A protein surface that mixes charged, polar and nonpolar groups across helices, strands and loops poses an awkward chemical problem: a partner has to displace water from it and compensate for the hydrogen bonds that water was making. Here the surface belongs to a NUMOD4 domain-containing protein from Actinomycetes, and the partner is an 89-residue helical minibinder. All the structures and outcomes described are computed rather than measured, and real binding may differ.

The target sequence is: MSSFDHVWDRIRRNAGQTFSTATGLPFTYRVPGDFLRIERDGREINRSLSRTNFEKAAVDMPADRPSDIKGRQGSAYTWAILMDKRIRQSGW

The starting binder is: NNVKSAEELFLEFAKEVKELAKEFGSKKLIILIELFVEIAKKEGYKGADEILEDFLDSADRYVNLSDEQRKKVEDVVKKYIKKLRAANQ

Backbone model:
Amino acid sequence: MSSFDHVWDRIRRNAGQTFSTATGLPFTYRVPGDFLRIERDGREINRSLSRTNFEKAAVDMPADRPSDIKGRQGSAYTWAILMDKRIRQSGW
Amino acid sequence: NNVKSAEELFLEFAKEVKELAKEFGSKKLIILIELFVEIAKKEGYKGADEILEDFLDSADRYVNLSDEQRKKVEDVVKKYIKKLRAANQ
């Protein structure tokens, strides 16, 4: 099992929990299959993030800010998830 | 009459960013905030808090702000996201 498989498992297990972007936007997510779908204020927004997006973004962790994630549009949510203690634990 | 609309809050945000851009001498930041005002207008100011988040990401990528300048911009973004969320309750 790759180290990212463990990270993805933690992301999946925390579906439905509240996260916050660096600027204070609260959100939750669901993980249907190999995609993560962002929800805000009780509704799904048009923001779907693949497992591959998170796997590639993890290479840049830890990051001080979302824009430090190379080549990833919509990185505010990706950063918020990967830097959350429930997801990063001691891995970065 | 005391409740500011998403439009009023967004335009106040834009004014504060323009003031920072003048302080920084940044034409790019002026251009970027004017673009985002047009984006917000086209959206009817719906999801204005998302638009503020996208503005900060775009500023980071395209304006080349110093760490001090970036913190000032981020502080304004955080202030208005908080106001927009309070107004939406």
């Amino acid at each position: 099992m790759s180290s990212f498989d463990h990270v993805w498992d933690r992301i999946r297990r925390n579906a439905g929990q509240t996260f916050s972007t660096a600027t204070g936007l609260p959100f939750t997510y669901r993980v249907p299959g190999d995609f993560l779908r962002i929800e805000r204020d009780g509704r799904e927004i048009n923001r779907s993030l693949s497992r591959t997006n998170f796997e590639k973004a993890a290479v840049d962790m830890p990051a001080d800010r979302p824009s430090d994630i190379k080549g990833r549009q919509g990185s505010a949510y990706t950063w918020a998830i990967l830097m959350d203690k429930r997801i990063r634990q001691s891995g970065w | 009459n005391n409740v500011k609309s998403a439009e009023e809050l967004f335009l106040e945000f834009a004014k504060e960013v323009k003031e920072l851009a003048k302080e920084f001498g940044s034409k790019k930041l002026i251009i970027l905030i004017e673009l985002f005002v047009e984006i917000a207008k086209k959206e009817g100011y719906k999801g204005a808090d998302e638009i503020l988040e996208d503005f900060l990401d775009s500023a980071d990528r395209y304006v080349n702000l110093s760490d001090e300048q970036r913190k000032k911009v981020e502080d304004v973004v955080k202030k208005y996201i908080k106001k927009l969320r309070a107004a939406n309750q």

Each mutant is made from the best design so far, the parent sequence, and replaces it only if predicted to bind better.

The first mutation takes binder arginine 61, in helix 3, to isoleucine. The starting binder cannot be placed reliably on the target, so Arg61 has no assignable contacts. The mutant is expected to bind less avidly than the parent sequence. Its placement is also uncertain, leaving no structural explanation.

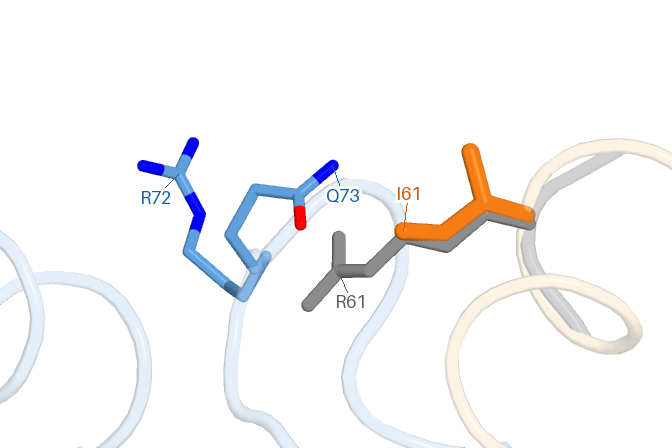
Arginine 61 to isoleucine near target Arg72 and Gln73, with the old binder laid onto the new pose, the old side chain gray, the new one orange and target residues blue. The close-ups each come from a single predicted structure, whose polar contacts are dashed; the description keeps to bonds found in a majority of the models.

Binder arginine 70, in helix 4 and likewise without defined partners, goes to serine. Versus the parent sequence, this mutant is predicted to bind worse. Again there is no trustworthy complex to interpret.

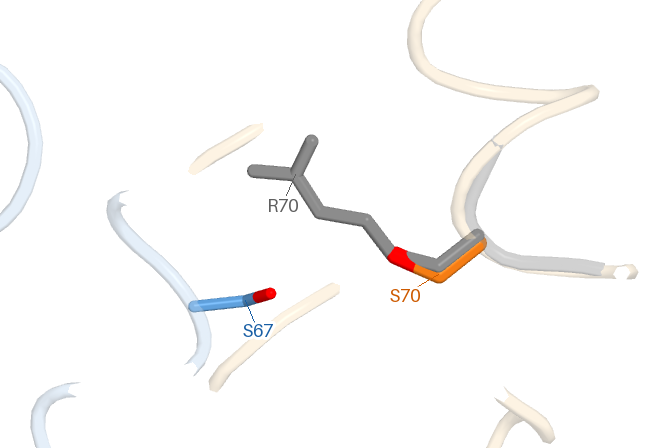
Arginine 70 to serine near target Ser67, with the old binder laid onto the new pose.

In helix 3, binder aspartate 57, also without assignable contacts, goes to isoleucine. Predicted affinity stands far above that of the parent sequence, and the mutation is carried forward. The binder now docks in a definite orientation, with Ile57 nestled against target Pro66, Ser67, Ser75 and Ala76. These small, uncharged residues probably make a poor home for a carboxylate, which would lose its water without gaining a countercharge, whereas a branched hydrocarbon benefits from being buried.

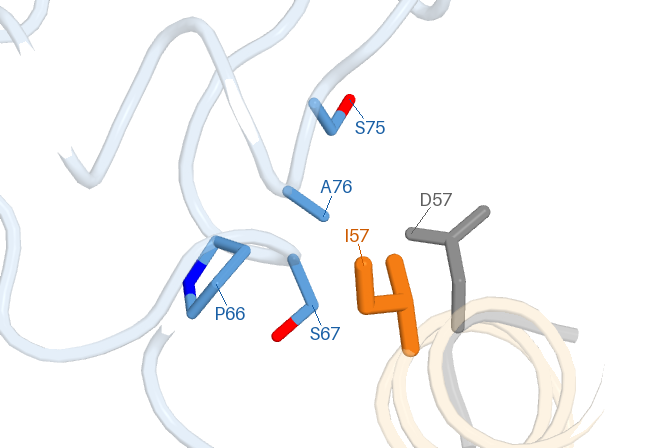
Aspartate 57 to isoleucine among target Pro66, Ser67, Ser75 and Ala76.

The next mutant combines arginine 70 to lysine with isoleucine 81 to valine, both in binder helix 4. Arg70 lies against target Arg65 despite their shared charge, and Ile81 rests on target Thr23 and Leu25. Relative to the parent sequence, the pair makes the modelled interaction weaker. Both new side chains keep the same partners. Elsewhere, binder Glu53 loses its hydrogen bond to the backbone of target Thr23, while binder Glu50 gains a salt bridge to target Arg40. The lost bond may matter, but this mutant alone cannot say which mutation is responsible.

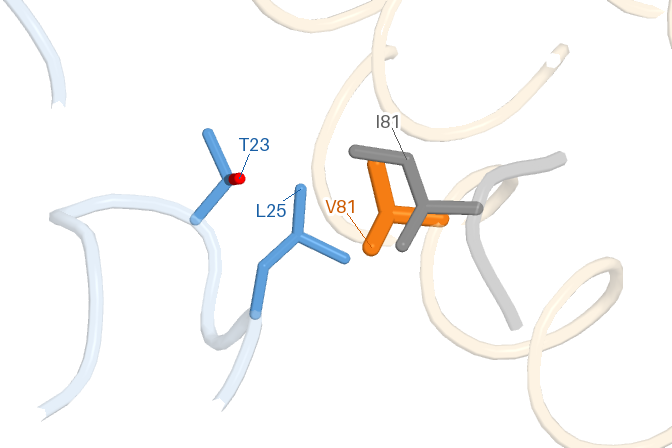
Isoleucine 81 to valine beside target Thr23 and Leu25.

Binder arginine 70 to glutamate reverses the charge lying against target Arg65. The sequence containing it is predicted to bind far more loosely than the parent sequence. Glu70 does form a salt bridge with that arginine, but binder Glu53 again loses its bond to the target Thr23 backbone. Perhaps the new pairing disturbs how the binder sits, though the contacts hardly explain so large a loss.

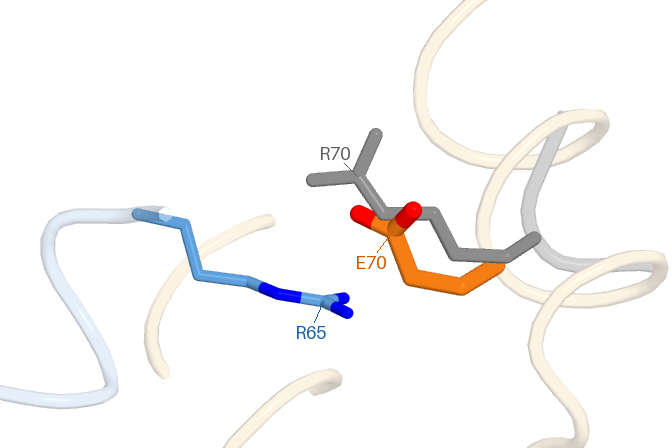
Arginine 70 to glutamate beside target Arg65.

Binder lysine 78, which only grazes target Ala22 and Thr23 from helix 4, goes to glutamate. The computed effect on binding is strongly detrimental. Glu78 makes no persistent contact with the target, and the bridge from binder Glu50 to target Arg40 reappears. A negative charge may be unwelcome near this target loop, but the contacts leave the cause open.

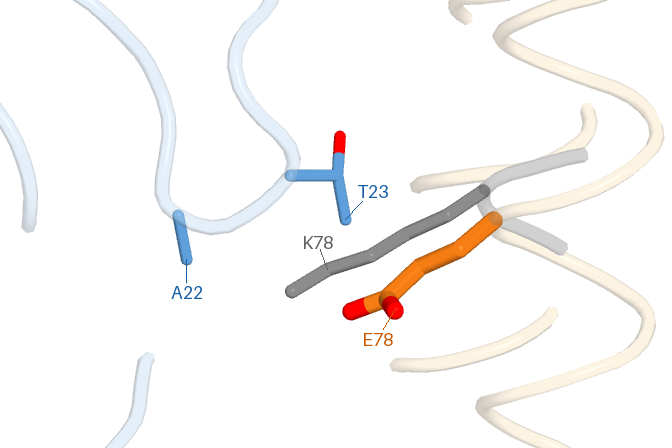
Lysine 78 to glutamate near target Ala22 and Thr23.

Binder leucine 52, a helix 3 residue with no lasting target contact, goes to methionine. The mutant is expected to bind about as well as the parent sequence, which stays in place. Met52 does not engage the target either, and although binder Arg85 slips off target Leu25, exchanging similar hydrophobic residues outside the interface seems to matter little.

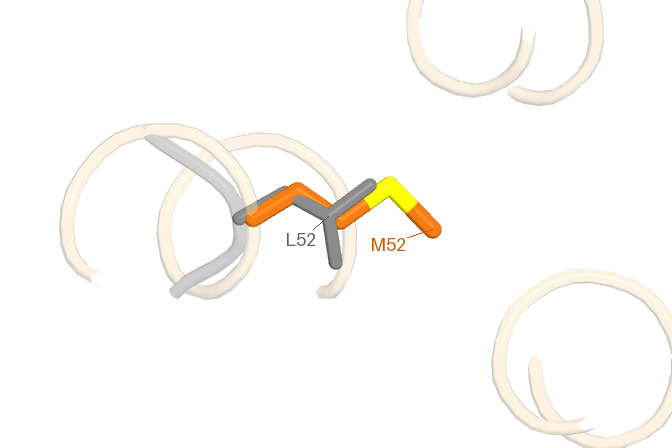
Leucine 52 to methionine, with no target residue near enough to draw.

Glutamate 53 to glutamine and arginine 61 to lysine come together in binder helix 3. Glu53 hydrogen bonds to target Thr21 and Thr23, including the latter's backbone, and lies against target Leu25 and Ala76. Arg61 hydrogen bonds to target Ser75 and the backbone of target Ser67, Ile69 and Gly71, and leans on target Arg72. Versus the parent sequence, the double mutant is predicted to bind far worse, and it has no dependable docking position. Glutamine replaces a charged hydrogen bond acceptor with a neutral amide, which could spoil the threonine network, although either mutation might contribute.

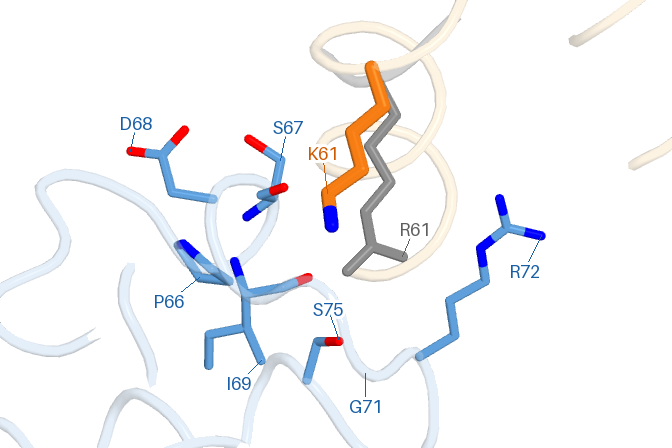
Arginine 61 to lysine near target Ser67, Ile69, Gly71, Arg72 and Ser75, with the mutant laid onto the earlier pose.

Binder isoleucine 81, the residue covering target Thr23 and Leu25, now goes to valine alone. Predicted affinity stands roughly level with that of the parent sequence, which is retained. Val81 reaches only the leucine, apparently enough here. This points to Lys70, alone or in combination, as the source of the loss when the two were paired.

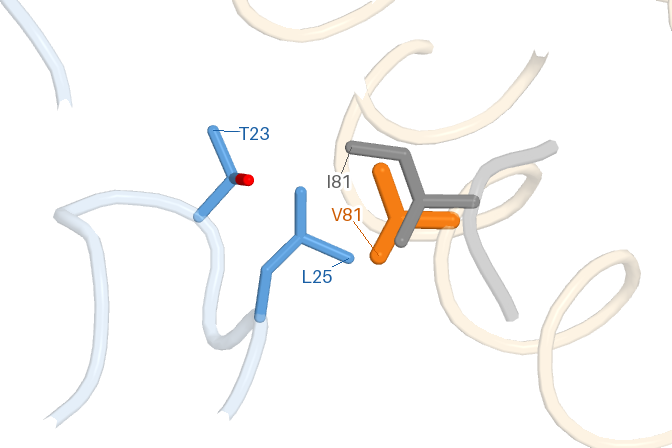
Isoleucine 81 to valine with target Thr23 and Leu25.

Binder arginine 61, with its hydrogen bonds along the target stretch from Ser67 to Ser75, also goes to lysine alone. Relative to the parent sequence, this makes the modelled interaction neither appreciably stronger nor weaker, and the arginine stays. Lys61 keeps just the packing against target Ser67 and the bond to the target Gly71 backbone. The fuller network thus seems dispensable, which implicates Gln53 in the earlier double mutant, though it is not tested alone.

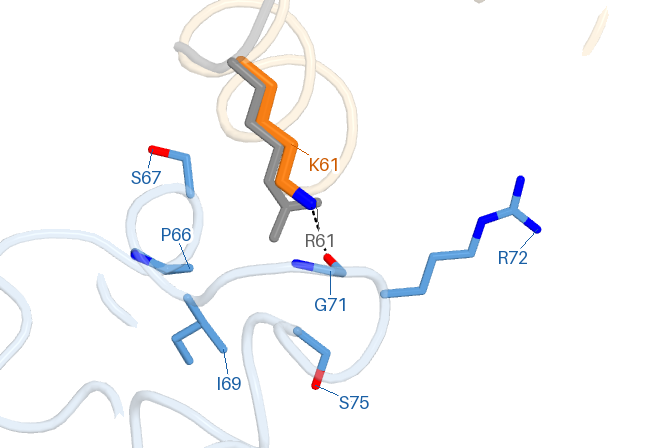
Arginine 61 to lysine among target Ser67, Ile69, Gly71, Arg72 and Ser75.

Binder asparagine 88, which brushes target Asp41 from the end of helix 4, goes to arginine. The sequence containing it is predicted to bind with essentially unchanged tightness and is not carried forward. Arg88 forms a salt bridge with target Asp41 but also approaches target Arg40, so attraction and repulsion may cancel.

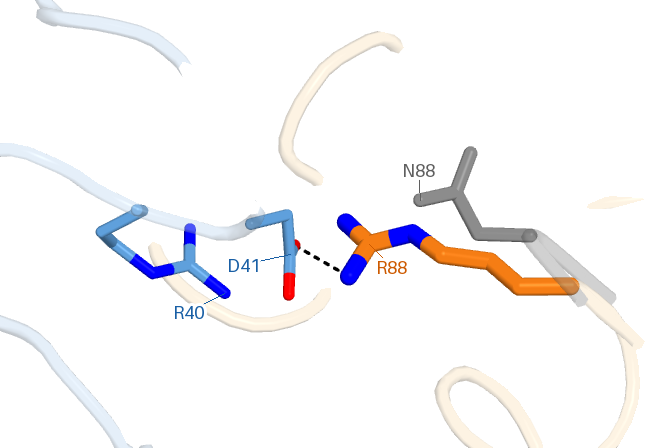
Asparagine 88 to arginine beside target Arg40 and Asp41.

A turn back along the helix, binder arginine 85 goes to histidine. The arginine lies across target Leu25 and Pro26 and pairs with target Asp41, close to target Arg40. The computed effect on binding is detrimental. His85 merely skims target Gly24 and Leu25, and the salt bridge is gone. Histidine, shorter and mostly neutral, probably lacks both the reach and the charge for this position.

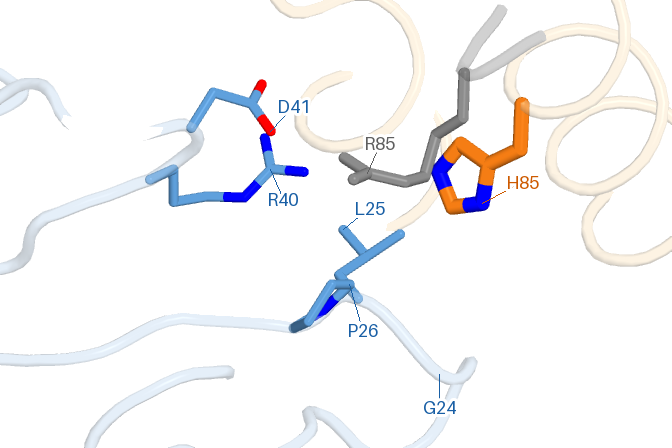
Arginine 85 to histidine near target Gly24, Leu25, Pro26, Arg40 and Asp41.

In binder helix 3, aspartate 49 to leucine accompanies glutamate 53 to aspartate. Asp49 touches target Leu25 and forms a salt bridge with target Arg40, while Glu53 holds target Thr21 and Thr23. The mutant is expected to bind less avidly than the parent sequence. Leu49 rests against target Arg40 without pairing with its charge, and Asp53 retains only a hydrogen bond to target Thr23. Binder Ile81 also leaves target Leu25. New links from binder Glu50 to target Arg40 and binder Asp60 to target Ser67 apparently fail to compensate. Aspartate may be too short for the threonine site, but the two mutations cannot be separated.

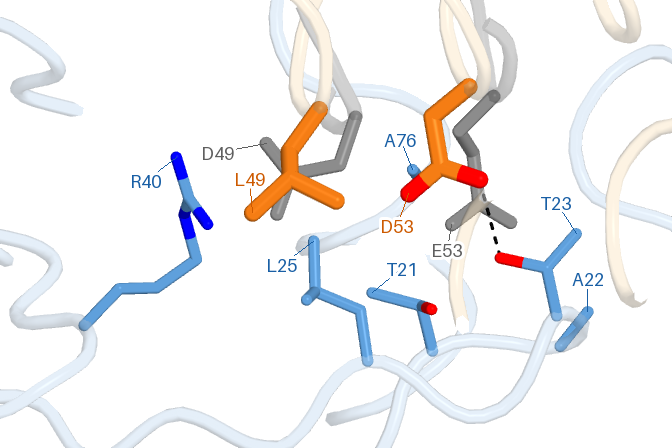
Glutamate 53 to aspartate and aspartate 49 to leucine near target Thr21, Thr23, Leu25, Arg40 and Ala76.

Farther along binder helix 3, aspartate 60 goes to glutamate and tyrosine 62 to proline. Asp60 touches target Ser67, and Tyr62 hydrogen bonds to target Arg72. Versus the parent sequence, this mutant is predicted to bind far worse, and no reliable complex emerges. Proline lacks the amide hydrogen that a helix uses and is the natural suspect, though Glu60 is not cleared.

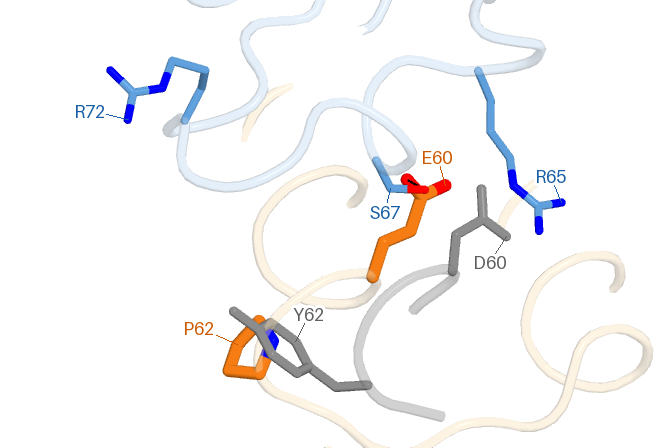
Aspartate 60 to glutamate and tyrosine 62 to proline near target Arg65, Ser67 and Arg72.

In the same binder helix, glutamate 50 goes to tryptophan and isoleucine 57 to proline. Glu50 pairs with target Arg47 and hydrogen bonds to target Tyr77, while Ile57 occupies the patch around target Pro66 and Ala76. Predicted affinity stands far below that of the parent sequence, and the binder no longer settles in a definite place. A bulky ring replacing a salt bridge could account for this, as could a proline distorting the helix at a key contact.

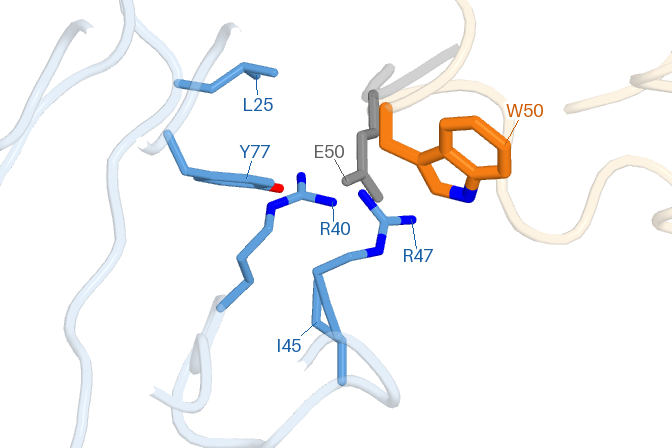
Glutamate 50 to tryptophan near target Arg40, Ile45, Arg47 and Tyr77, with the mutant laid onto the earlier pose.

Binder glutamate 43, in helix 2, goes to glutamine, and glycine 47, in the following loop, goes to leucine. Neither original residue touches the target consistently. Relative to the parent sequence, the pair makes the modelled interaction far stronger, and both mutations are carried forward. Leu47 now lies against target Ile45, while Gln43 still has no regular partner on the target. The added hydrophobic contact is the likeliest reason, but the removal of a charge at position 43 may contribute, and neither mutation is tested alone.

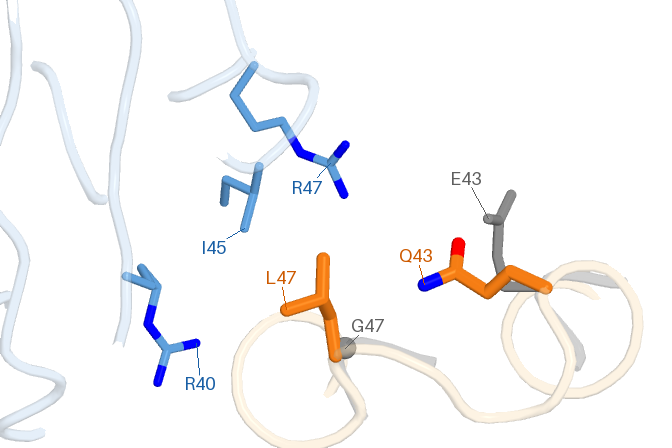
Glycine 47 to leucine and glutamate 43 to glutamine, with target Arg40, Ile45 and Arg47.

On this background, binder isoleucine 57 goes to valine and arginine 70 to glutamate. Ile57 sits among target Pro66, Ser67, Ser75 and Ala76, and Arg70 against target Arg65. The sequence containing both mutations is predicted to bind far more loosely than the parent sequence, and its orientation becomes uncertain. Glu70 alone is already very costly on the earlier background, so valine need not be at fault, although it may fill the patch less well.

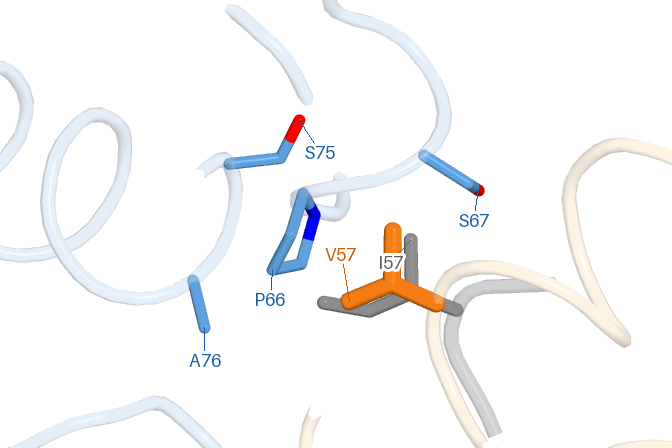
Isoleucine 57 to valine among target Pro66, Ser67, Ser75 and Ala76.

The best design overall carries glutamate 43 to glutamine, glycine 47 to leucine and aspartate 57 to isoleucine. It has a confidently modelled interface and is predicted to bind far better than the starting binder.

Its sequence is: NNVKSAEELFLEFAKEVKELAKEFGSKKLIILIELFVEIAKKQGYKLADEILEDFLISADRYVNLSDEQRKKVEDVVKKYIKKLRAANQ

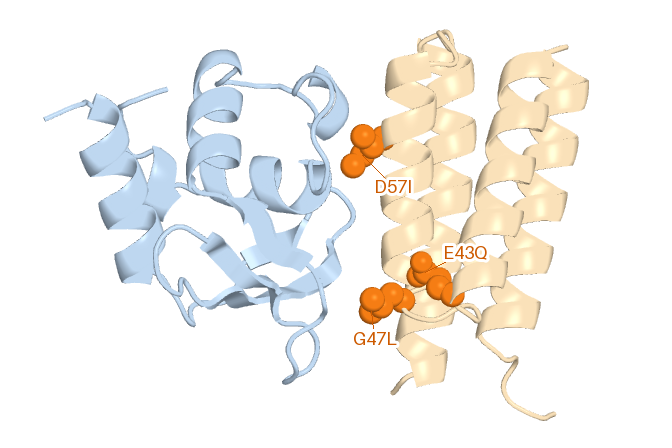
The whole final complex, with the target pale blue, the binder pale orange and the side chains that differ from the start as orange spheres.

Against this target, the predictions favor an unbroken helix 3 with aliphatic side chains flanking a group of acids. Binder position 57 is best served by a hydrophobic residue such as isoleucine against target Pro66, Ser67, Ser75 and Ala76, and position 47 probably by a leucine reaching target Ile45. Between them, binder Asp49 and Glu50 pair with target Arg40 and Arg47 respectively, and a full-length glutamate at 53 engages target Thr21 and Thr23, although these acids are tested only in double mutants. On helix 4, the predictions favor arginine at 85, reaching across target Leu25 and Pro26 to Asp41, and arginine at 70, despite its positive neighbor. Binder position 61 tolerates lysine, and 81 tolerates valine.

The predictions argue against aspartate at binder position 57, glutamate at 70 or 78, histidine at 85 and, less certainly, proline in helix 3 or a shortened or neutralized residue at 53. They also give little reason to pursue salt bridges for their own sake, since the new ones made by binder Glu70 and Arg88 bring no predicted gain, whereas both large improvements come with new hydrophobic packing.